Mutating an antibody Fv against a bacterial peptidase

The starting design is an antibody Fv whose heavy chain (HC) and light chain (LC) close around a loop of its target, a bacterial peptidase, and reach onto the neighboring strands.

Target sequence: MIVKIKHAGLRRFWETEQTKGLNPVWIEKFRRILFALDLAANPTDMDFPGFRLHALKRELAGFYAVDVSGNWRIIFRFEEGNTTDIDLIDYH

Starting design: VH: QVQLQQSGSEMARPGASVKLPCKASGDTSTILSIHWVKQRHGHGPEWIGNIIDWADFENYAEKFKNKVTLTVDRSSRTVYMHLSRLTSEDSAVYYCTRMGDKDEKDYWGQGTSLTVSS VL: DILMTQTPLSLPVSLGDQASISCRSSQNLLDSRGNNDLEWYLQRPGQSPKLLIYKASNRTSGVPDRFSGSGSGTDFTLKISRVEAEDLGIYYCFQDLQLPYTFGGGTKLEIK

Co-folded model of the target and the binder:
């Protein structure tokens, strides 16, 4: 279950279906990722084709990422079988 | 540049607890997490865990989950490693480090030598 | 946990020799981005570890080009083309593919 979304636009989209402030090309990808995050209990539950699930390292050790487009990622972590600290970042 | 300042040596009795500081100075705007490493004399290093301050989030190696707690004091820019129920096996040098994510240079403290003896 | 095995444990050399240090991981270290998540550190006596090589083959800034890393998957090598006195110490391989991060047991580079 999703506990916390840090990114304001993603949080608004998840809670209200409002898309203002989000890249419209990515809306369906966001929907698929957020739906999967709500159902995931552990990292392997996010291992879908096209997500390119990977563990982040060093400065973000303990977080995971899935691809949105280009260098853009949705990052997240697991806490007590839930997903939290969900954010949209430009990760080079 | 970032500098990580540790105490040089700490002494403690078996069964006690100790709190080891790691103070960040310099350009700390780039520090997202601090990692800790244990090195017993004559042994290789062991990764203990990390703390990500802004996420209120810590990871621990399984071996250390019941021994170590990481905390941060934001006002003093200091991360603390708390060790509990000390034994002689806890006598080691403890390093704090910032491991660069984008292949930037690592920053390592000089290490704190902890001695646990009766 | 990913086990990191280094050989040799001790490598006696003369100054100017070539040195070669091996590291084997219990799991493939290739990440989803195509990088081998393997680093090499040098620890000189009384000092903290210093990062020499990241992602198996890349030298960090200020590391001389006599140091080279190679390998992929589970088998990795650090070579020093001409050992200098400042190169003496203990070399550790390190994996940051997955938590917990793990070090090898070390290879001591020392004078014959």
């Amino acid at each position: 279950m999703i506990v916390k979304i840090k990114h304001a636009g993603l949080r608004r989209f998840w809670e209200t279906e409002q898309t203002k402030g989000l890249n419209p090309v990515w809306i369906e990808k966001f929907r698929r990722i957020l739906f999967a995050l709500d159902l995931a209990a552990n990292p392997t539950d996010m291992d879908f084709p096209g997500f390119r699930l990977h563990a982040l390292k060093r400065e973000l050790a303990g977080f995971y990422a899935v691809d949105v487009s280009g260098n853009w990622r949705i990052i997240f972590r697991f806490e007590e079988g839930n997903t939290t600290d969900i954010d949209l970042i430009d990760y080079h | 540049q970032v500098q990580l300042q540790q105490s040089g040596s700490e002494m403690a009795r078996p069964g006690a607890s100790v709190k080891l500081p790691c103070k960040a100075s310099g350009d700390t705007s780039t520090i997202l997490s601090i990692h800790w490493v244990k090195q017993r004399h004559g042994h290789g290093p062991e990764w203990i865990g990390n703390i990500i301050d802004w996420a209120d989030f810590e990871n621990y190696a399984e071996k250390f989950k019941n021994k170590v707690t990481l905390t941060v004091d934001r006002s003093s820019r200091t991360v603390y490693m708390h060790l509990s129920r000390l034994t002689s096996e806890d006598s080691a040098v403890y390093y704090c480090t910032r491991m660069g994510d984008k292949d930037e240079k690592d920053y390592w403290g000089q290490g704190t030598s902890l001695t646990v003896s009766s | 946990d990913i086990l990191m095995t280094q050989t040799p444990l001790s490598l006696p050399v003369s100054l100017g020799d070539q040195a070669s240090i091996s590291c084997r991981s219990s799991q493939n270290l290739l990440d989803s981005r195509g990088n081998n998540d393997l680093e090499w550190y040098l620890q000189r006596p009384g000092q903290s570890p210093k990062l020499l090589i990241y992602k198996a083959s890349n030298r960090t800034s200020g590391v001389p080009d006599r140091f080279s890393g190679s390998g992929s998957g589970t088998d990795f090598t650090l070579k020093i083309s001409r050992v200098e006195a400042e190169d003496l110490g203990i070399y550790y391989c390190f994996q940051d593919l997955q938590l917990p991060y793990t070090f090898g047991g070390g290879t001591k580079l020392e004078i014959k």

Every structure and outcome here is computed, and none is measured in an assay. Numbering is sequential along each chain, with no antibody scheme applied. Antibody residues are labelled HC or LC, and unlabelled residues belong to the target.

In the target loop, K57 forms a salt bridge with LC D37, R58 with HC D106, LC E39 and LC D96, and E59 with HC R98. The second HC binding loop lies across L60, F63, K6 and R77, while the third reaches Y91 and H92. Each mutant is built on the best design so far and compared with it.

After HC S33F/LC D37R, the binder shows a large predicted loss in affinity relative to the starting design. The mutant cannot be placed reliably on the target, so any explanation is tentative. Phenylalanine may be too bulky where serine sat against E59, and arginine puts a positive charge where aspartate paired with K57.

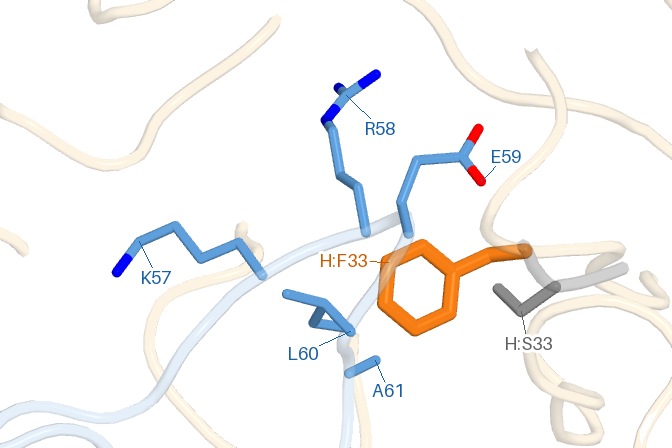
HC S33F near target residues K57 to A61, overlaid on the earlier pose, with the old side chain gray, the new one orange and the target's residues blue. Only one of the repeated predictions is pictured each time, with dashes for its possible hydrogen bonds; the text follows the consensus of the predictions, so the two can differ.

Predicted affinity following HC I31F/HC E104M turns out higher. Neither original side chain holds a steady contact, whereas the phenylalanine rests on L60 and the methionine lies against R58. HC W54 also reaches I75. Giving idle positions nonpolar surface to bury probably explains the gain, and both mutations are carried forward.

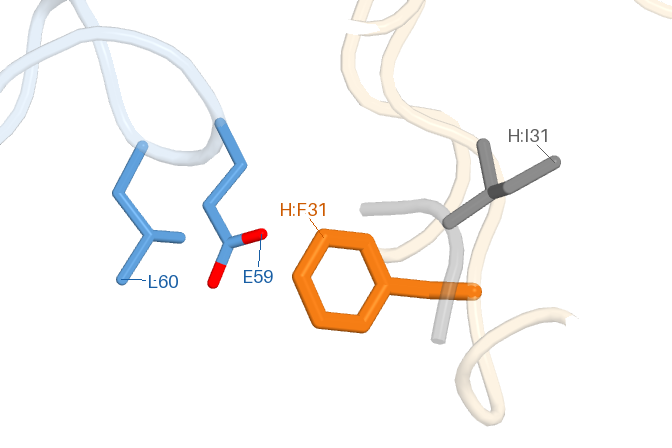
HC I31F beside target E59 and L60, with the old binder overlaid on the new pose.

The modelled effect of HC N50Y/LC Y101T on binding is strongly detrimental. The original residues hydrogen-bond to the backbone at A61 and R58, respectively. The new tyrosine merely leans on A61, the threonine makes no lasting contact, and HC N59 loses its own bond to A61. Such bonds need precise geometry, which these changes in size probably spoil.

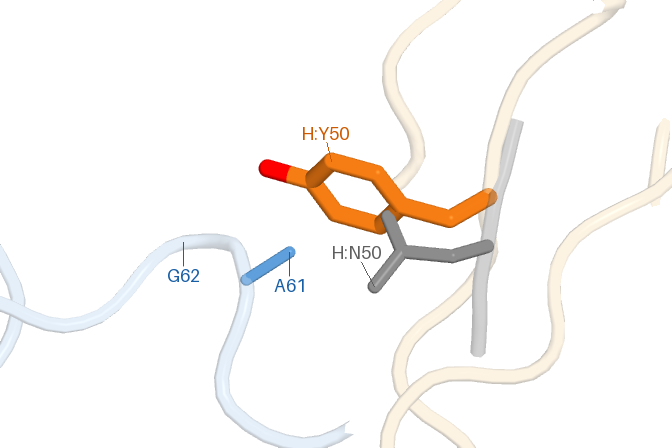
HC N50Y beside target A61 and G62.

For HC D101N/LC D31L/LC F94L, the prediction is reduced binding. The asparagine stays against E59 but gives up R58 and Y91, including the hydrogen bond to the latter. The LC residues had only grazed K57 and R58, yet packing on L60 and A61 also recedes elsewhere. The loop may be seated less well, though no single mutation can be blamed.

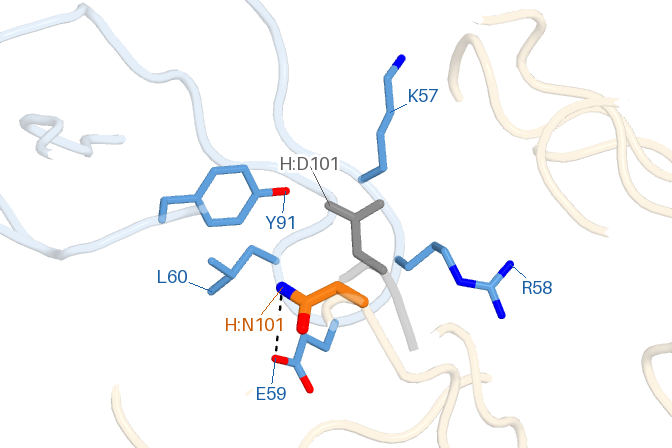
HC D101N with target residues K57 to L60 and Y91.

The computed verdict on HC A55V/HC K102I/LC D96L is that it makes little difference. Valine adds K6 and D85 to the contact with F63, and isoleucine meets H92 as lysine did. Leucine gives up a salt bridge to R58 but rests on K57 and R58, with a backbone hydrogen bond to K57. Gains and losses may cancel, and the mutations are not kept.

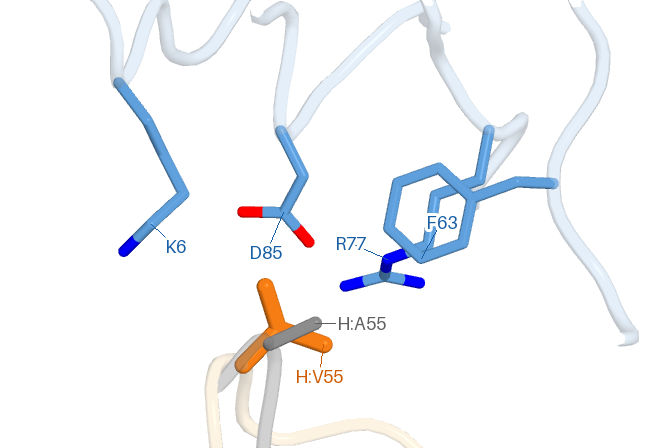
HC A55V among target K6, F63, R77 and D85.

Mutant HC D53A/HC W54Y/HC G100L has a predicted affinity similar to that of the best design so far. HC position 53 stays out of contact, and HC position 100 keeps its backbone hydrogen bond to R58. Tyrosine preserves the tryptophan's contacts and adds a hydrogen bond to D87, perhaps offset by HC N50 losing its bond to A61. This set is also left behind.

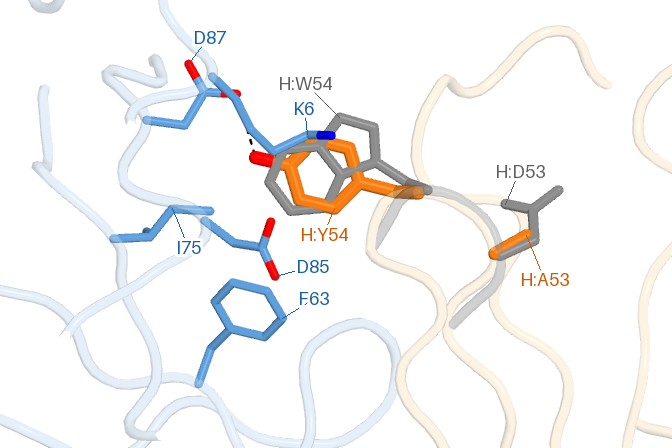
HC D53A/HC W54Y with target K6, F63, I75, D85 and D87.

After HC W54Y/HC A55Y/HC D101N, the binder is expected to gain affinity. Where alanine touched only F63, HC Y55 spans K6, F63, I75, D85 and D87 and hydrogen-bonds to D87. HC Y54 retains only K6, and HC N101 keeps E59 and the bond to Y91.

A tyrosine suits this patch, offering a ring for the nonpolar residues and a hydroxyl for the acid. HC Y55 is thus a plausible source of the gain, though it may need the smaller neighbor. All three mutations are kept, including HC D101N, which earlier belonged to a losing set.

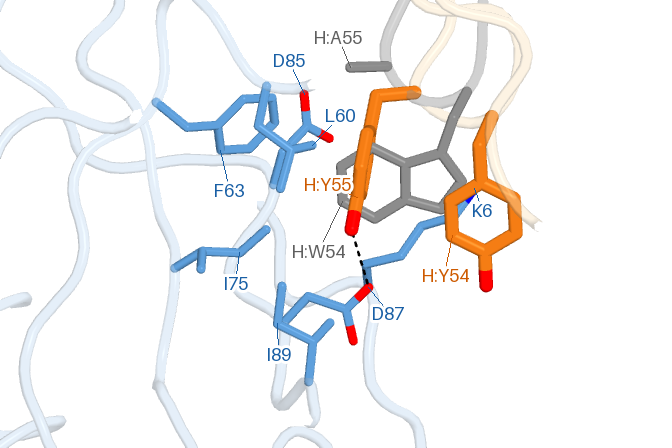
HC W54Y/HC A55Y with target K6, F63, I75, D85 and D87.

Computed affinity following HC F57S/LC L97N comes out higher. Serine keeps the contact with R77 but lets go of G62 and F63, while asparagine loses the leucine's faint touch on K57. These contacts do not explain the improvement. Both mutations join the best design so far.

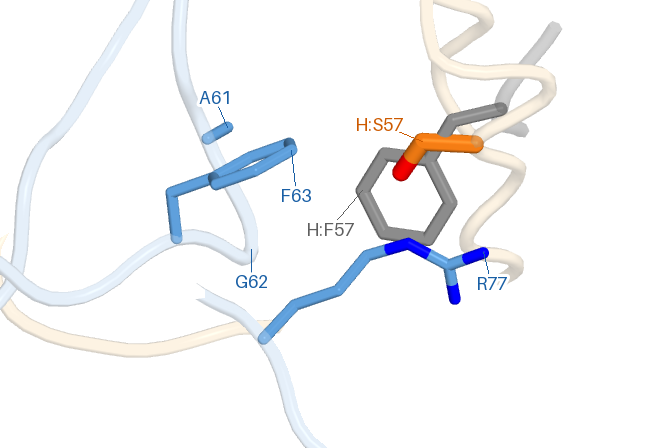
HC F57S near target A61, G62, F63 and R77.

The predicted effect of HC I52V/HC Y55H is a large drop in binding. Isoleucine sat against L60 and F63, which the shorter valine only brushes. Histidine retains K6, F63 and D85 but loses I75 and D87. Although HC Y54 takes over the hydrogen bond to D87 and HC S57 meets F63, this apparently cannot replace the nonpolar packing.

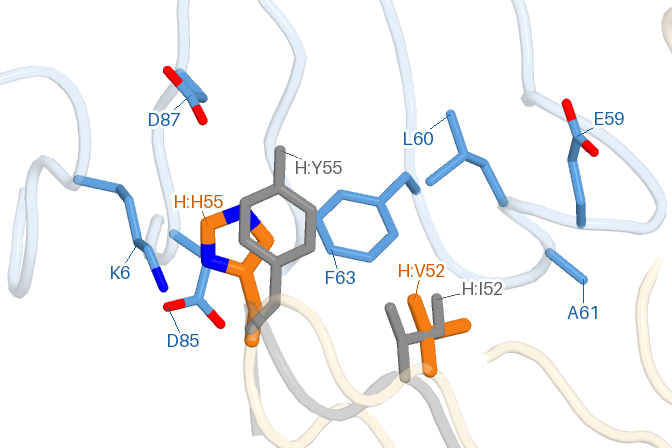
HC I52V/HC Y55H with target K6, L60, F63, D85 and D87.

For LC R33E/LC N35D, the prediction is essentially unchanged binding. Glutamate touches and hydrogen-bonds to H54 as arginine did, and LC position 35 remains out of contact. Removing a positive charge near R73 brings no evident benefit, suggesting that this repulsion costs little. Neither mutation is kept.

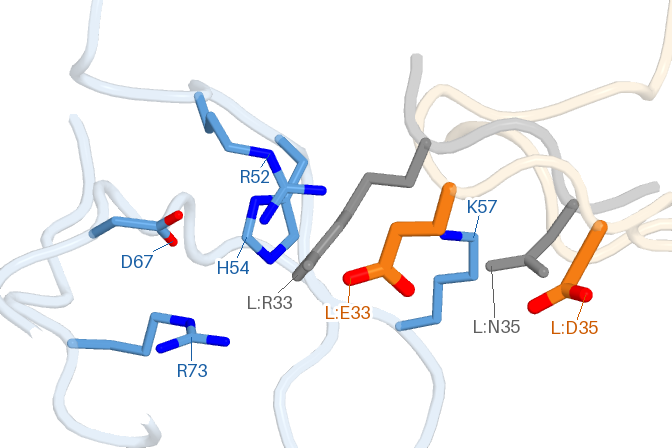
LC R33E/LC N35D with target R52, H54, K57, D67 and R73.

The computed verdict on HC K102D/LC R33D is detrimental. Lysine lay against Y91 and H92, but its replacement scarcely reaches H92. LC D33 gains a salt bridge to R52 while losing H54. Aspartate may simply be too short at one or both sites, since isoleucine and glutamate, respectively, held H92 and H54 in earlier mutants.

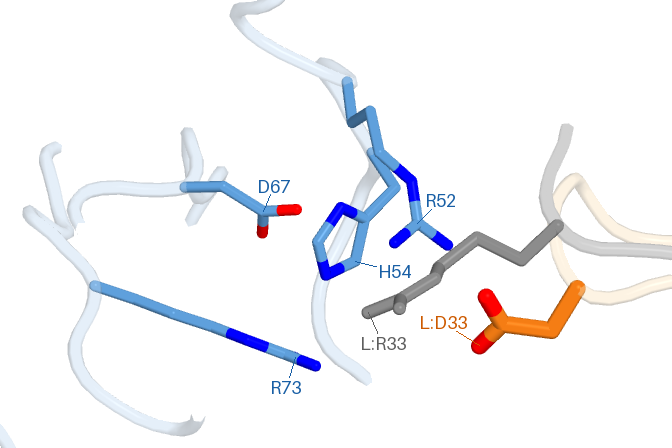
LC R33D among target R52, H54, D67 and R73.

Mutant HC G100E/LC R33Q/LC D37Y is similar in modelled affinity to the best design so far. Glutamate keeps the backbone bond to R58, glutamine stays on H54 without a hydrogen bond, and tyrosine rests on K57. Salt bridges from LC D31 and LC D37 to K57 and from LC E39 to R58 disappear. New backbone hydrogen bonds, from HC N101 to E59 and LC N97 to K57, may compensate.

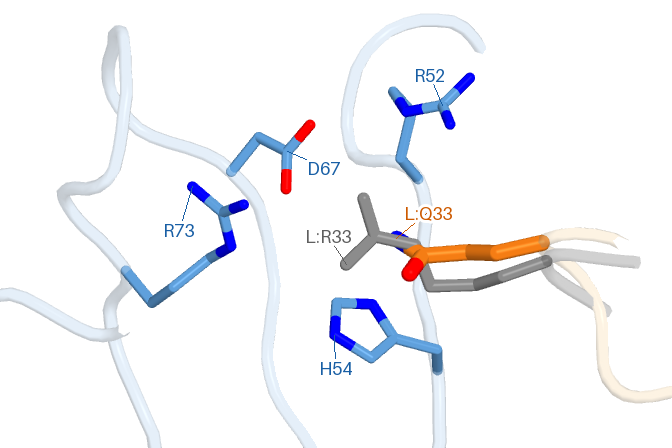
LC R33Q among target R52, H54, D67 and R73.

After HC G100E/LC D37Y/LC T60V, predicted affinity is on a par with the best design so far. The two repeated mutations behave as before, with the salt bridges to K57 lost and the same backbone bonds gained. LC position 60 stays off the target. Elsewhere LC R33 pairs with D67 and HC K102 leaves H92, in what again looks like an even trade.

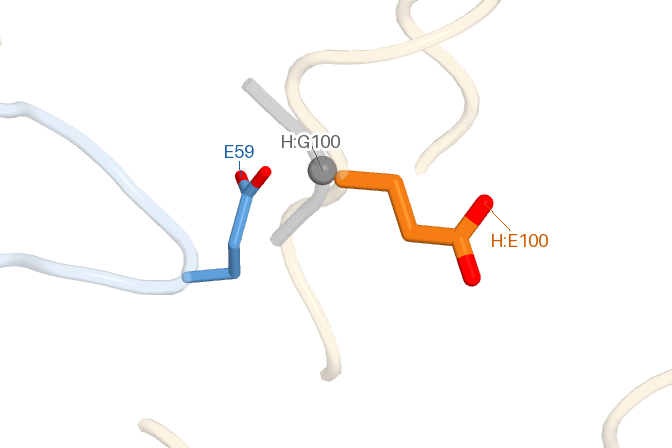
HC G100E beside target E59.

Expected affinity following LC D37Y/LC D96Y turns out about the same. The aspartates formed salt bridges with K57 and R58, and the tyrosines lie against those residues without the charge pairing. Lysine and arginine have long stems that accommodate aromatic rings, which may explain the tolerance. None of these level mutants is carried forward.

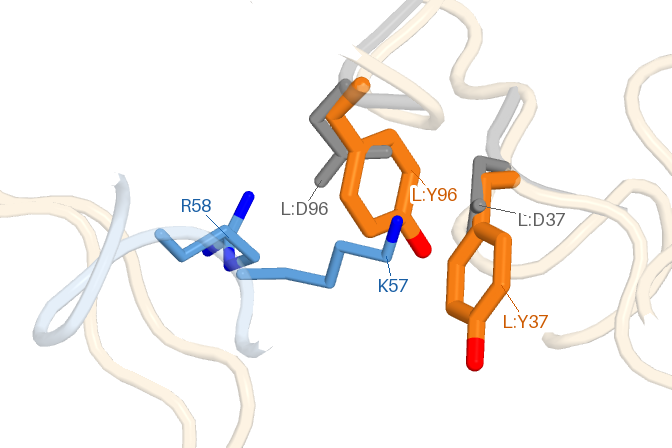
LC D37Y/LC D96Y beside target K57 and R58.

The modelled effect of HC Y55Q/LC E39W on binding is severely unfavorable. Glutamine only skims K6 and D85, abandoning F63, I75 and D87. Tryptophan touches R58, but that arginine loses its salt bridges to both LC E39 and LC D96, along with its contact with HC M104. Two regions suffer at once, and either could account for the drop.

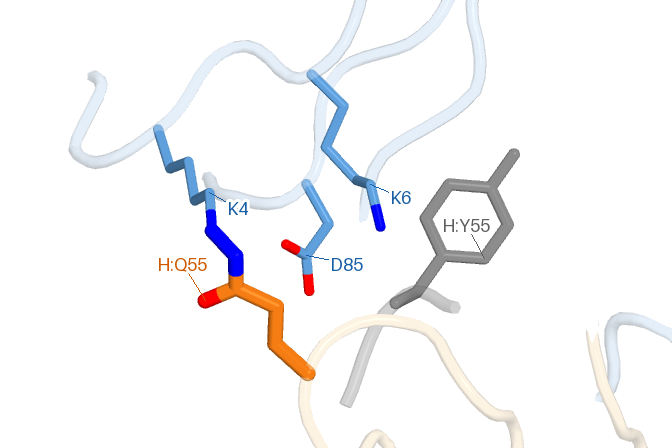
HC Y55Q near target K4, K6 and D85, with the old binder overlaid on the new pose.

For HC Y54L/HC D106P, the prediction is weaker binding. Leucine keeps the backbone bond to K6 but not the tyrosine's packing, and proline removes a salt bridge to R58. HC N101 and HC M104 lose contacts too, suggesting that proline also distorts their loop.

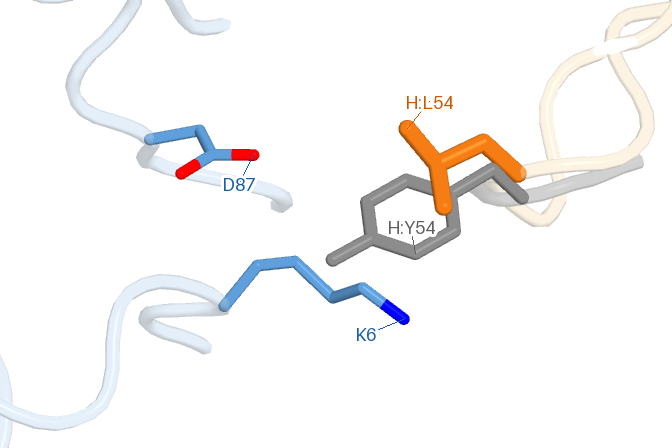
HC Y54L beside target K6 and D87.

The best design overall is HC I31F/HC W54Y/HC A55Y/HC F57S/HC D101N/HC E104M/LC L97N. It is predicted to bind far better than the starting design, and its interface is modelled with confidence.

Final design: VH: QVQLQQSGSEMARPGASVKLPCKASGDTSTFLSIHWVKQRHGHGPEWIGNIIDYYDSENYAEKFKNKVTLTVDRSSRTVYMHLSRLTSEDSAVYYCTRMGNKDMKDYWGQGTSLTVSS VL: DILMTQTPLSLPVSLGDQASISCRSSQNLLDSRGNNDLEWYLQRPGQSPKLLIYKASNRTSGVPDRFSGSGSGTDFTLKISRVEAEDLGIYYCFQDNQLPYTFGGGTKLEIK

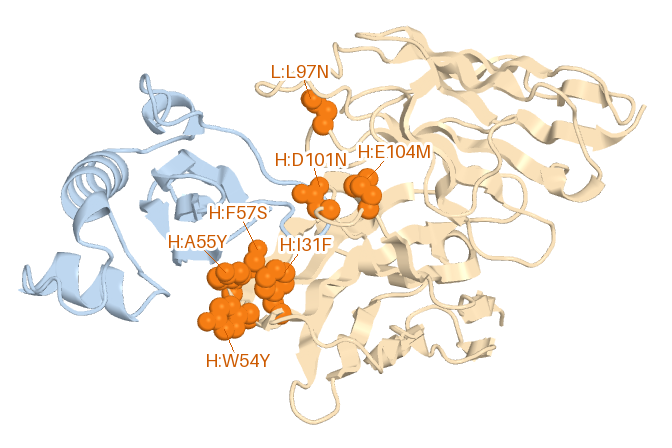
The final complex, with the target pale blue, the binder pale orange and the side chains that differ from the start as orange spheres.

The predictions favor a binder that holds the loop from K57 to A61 while covering the adjacent strands. Around R58, they favor the acids HC D106 and LC E39 together with methionine at HC 104, and they favor keeping the hydrogen bonds that HC H35, HC N50, HC N59 and LC Y101 make to the loop's backbone. Over L60 and F63, they prefer substantial nonpolar side chains such as HC F31 and HC I52. Tyrosines at HC 54 and HC 55 suit the surface running from K6 across I75 to D87, and a small serine suffices at HC 57. There is more freedom at LC 37, LC 96 and HC 100, where several larger residues are tolerated without a predicted gain.

Because the mutations come in groups, the warnings are inferences. The predictions disfavor bulk at HC 33, HC 50 or LC 39, a positive charge facing K57, and smaller side chains at HC 52, HC 55 or LC 101. They also disfavor aspartates at HC 102 and LC 33 together, and leucine at HC 54 combined with proline at HC 106. On the whole, they favor added packing that leaves the hold on the target loop intact.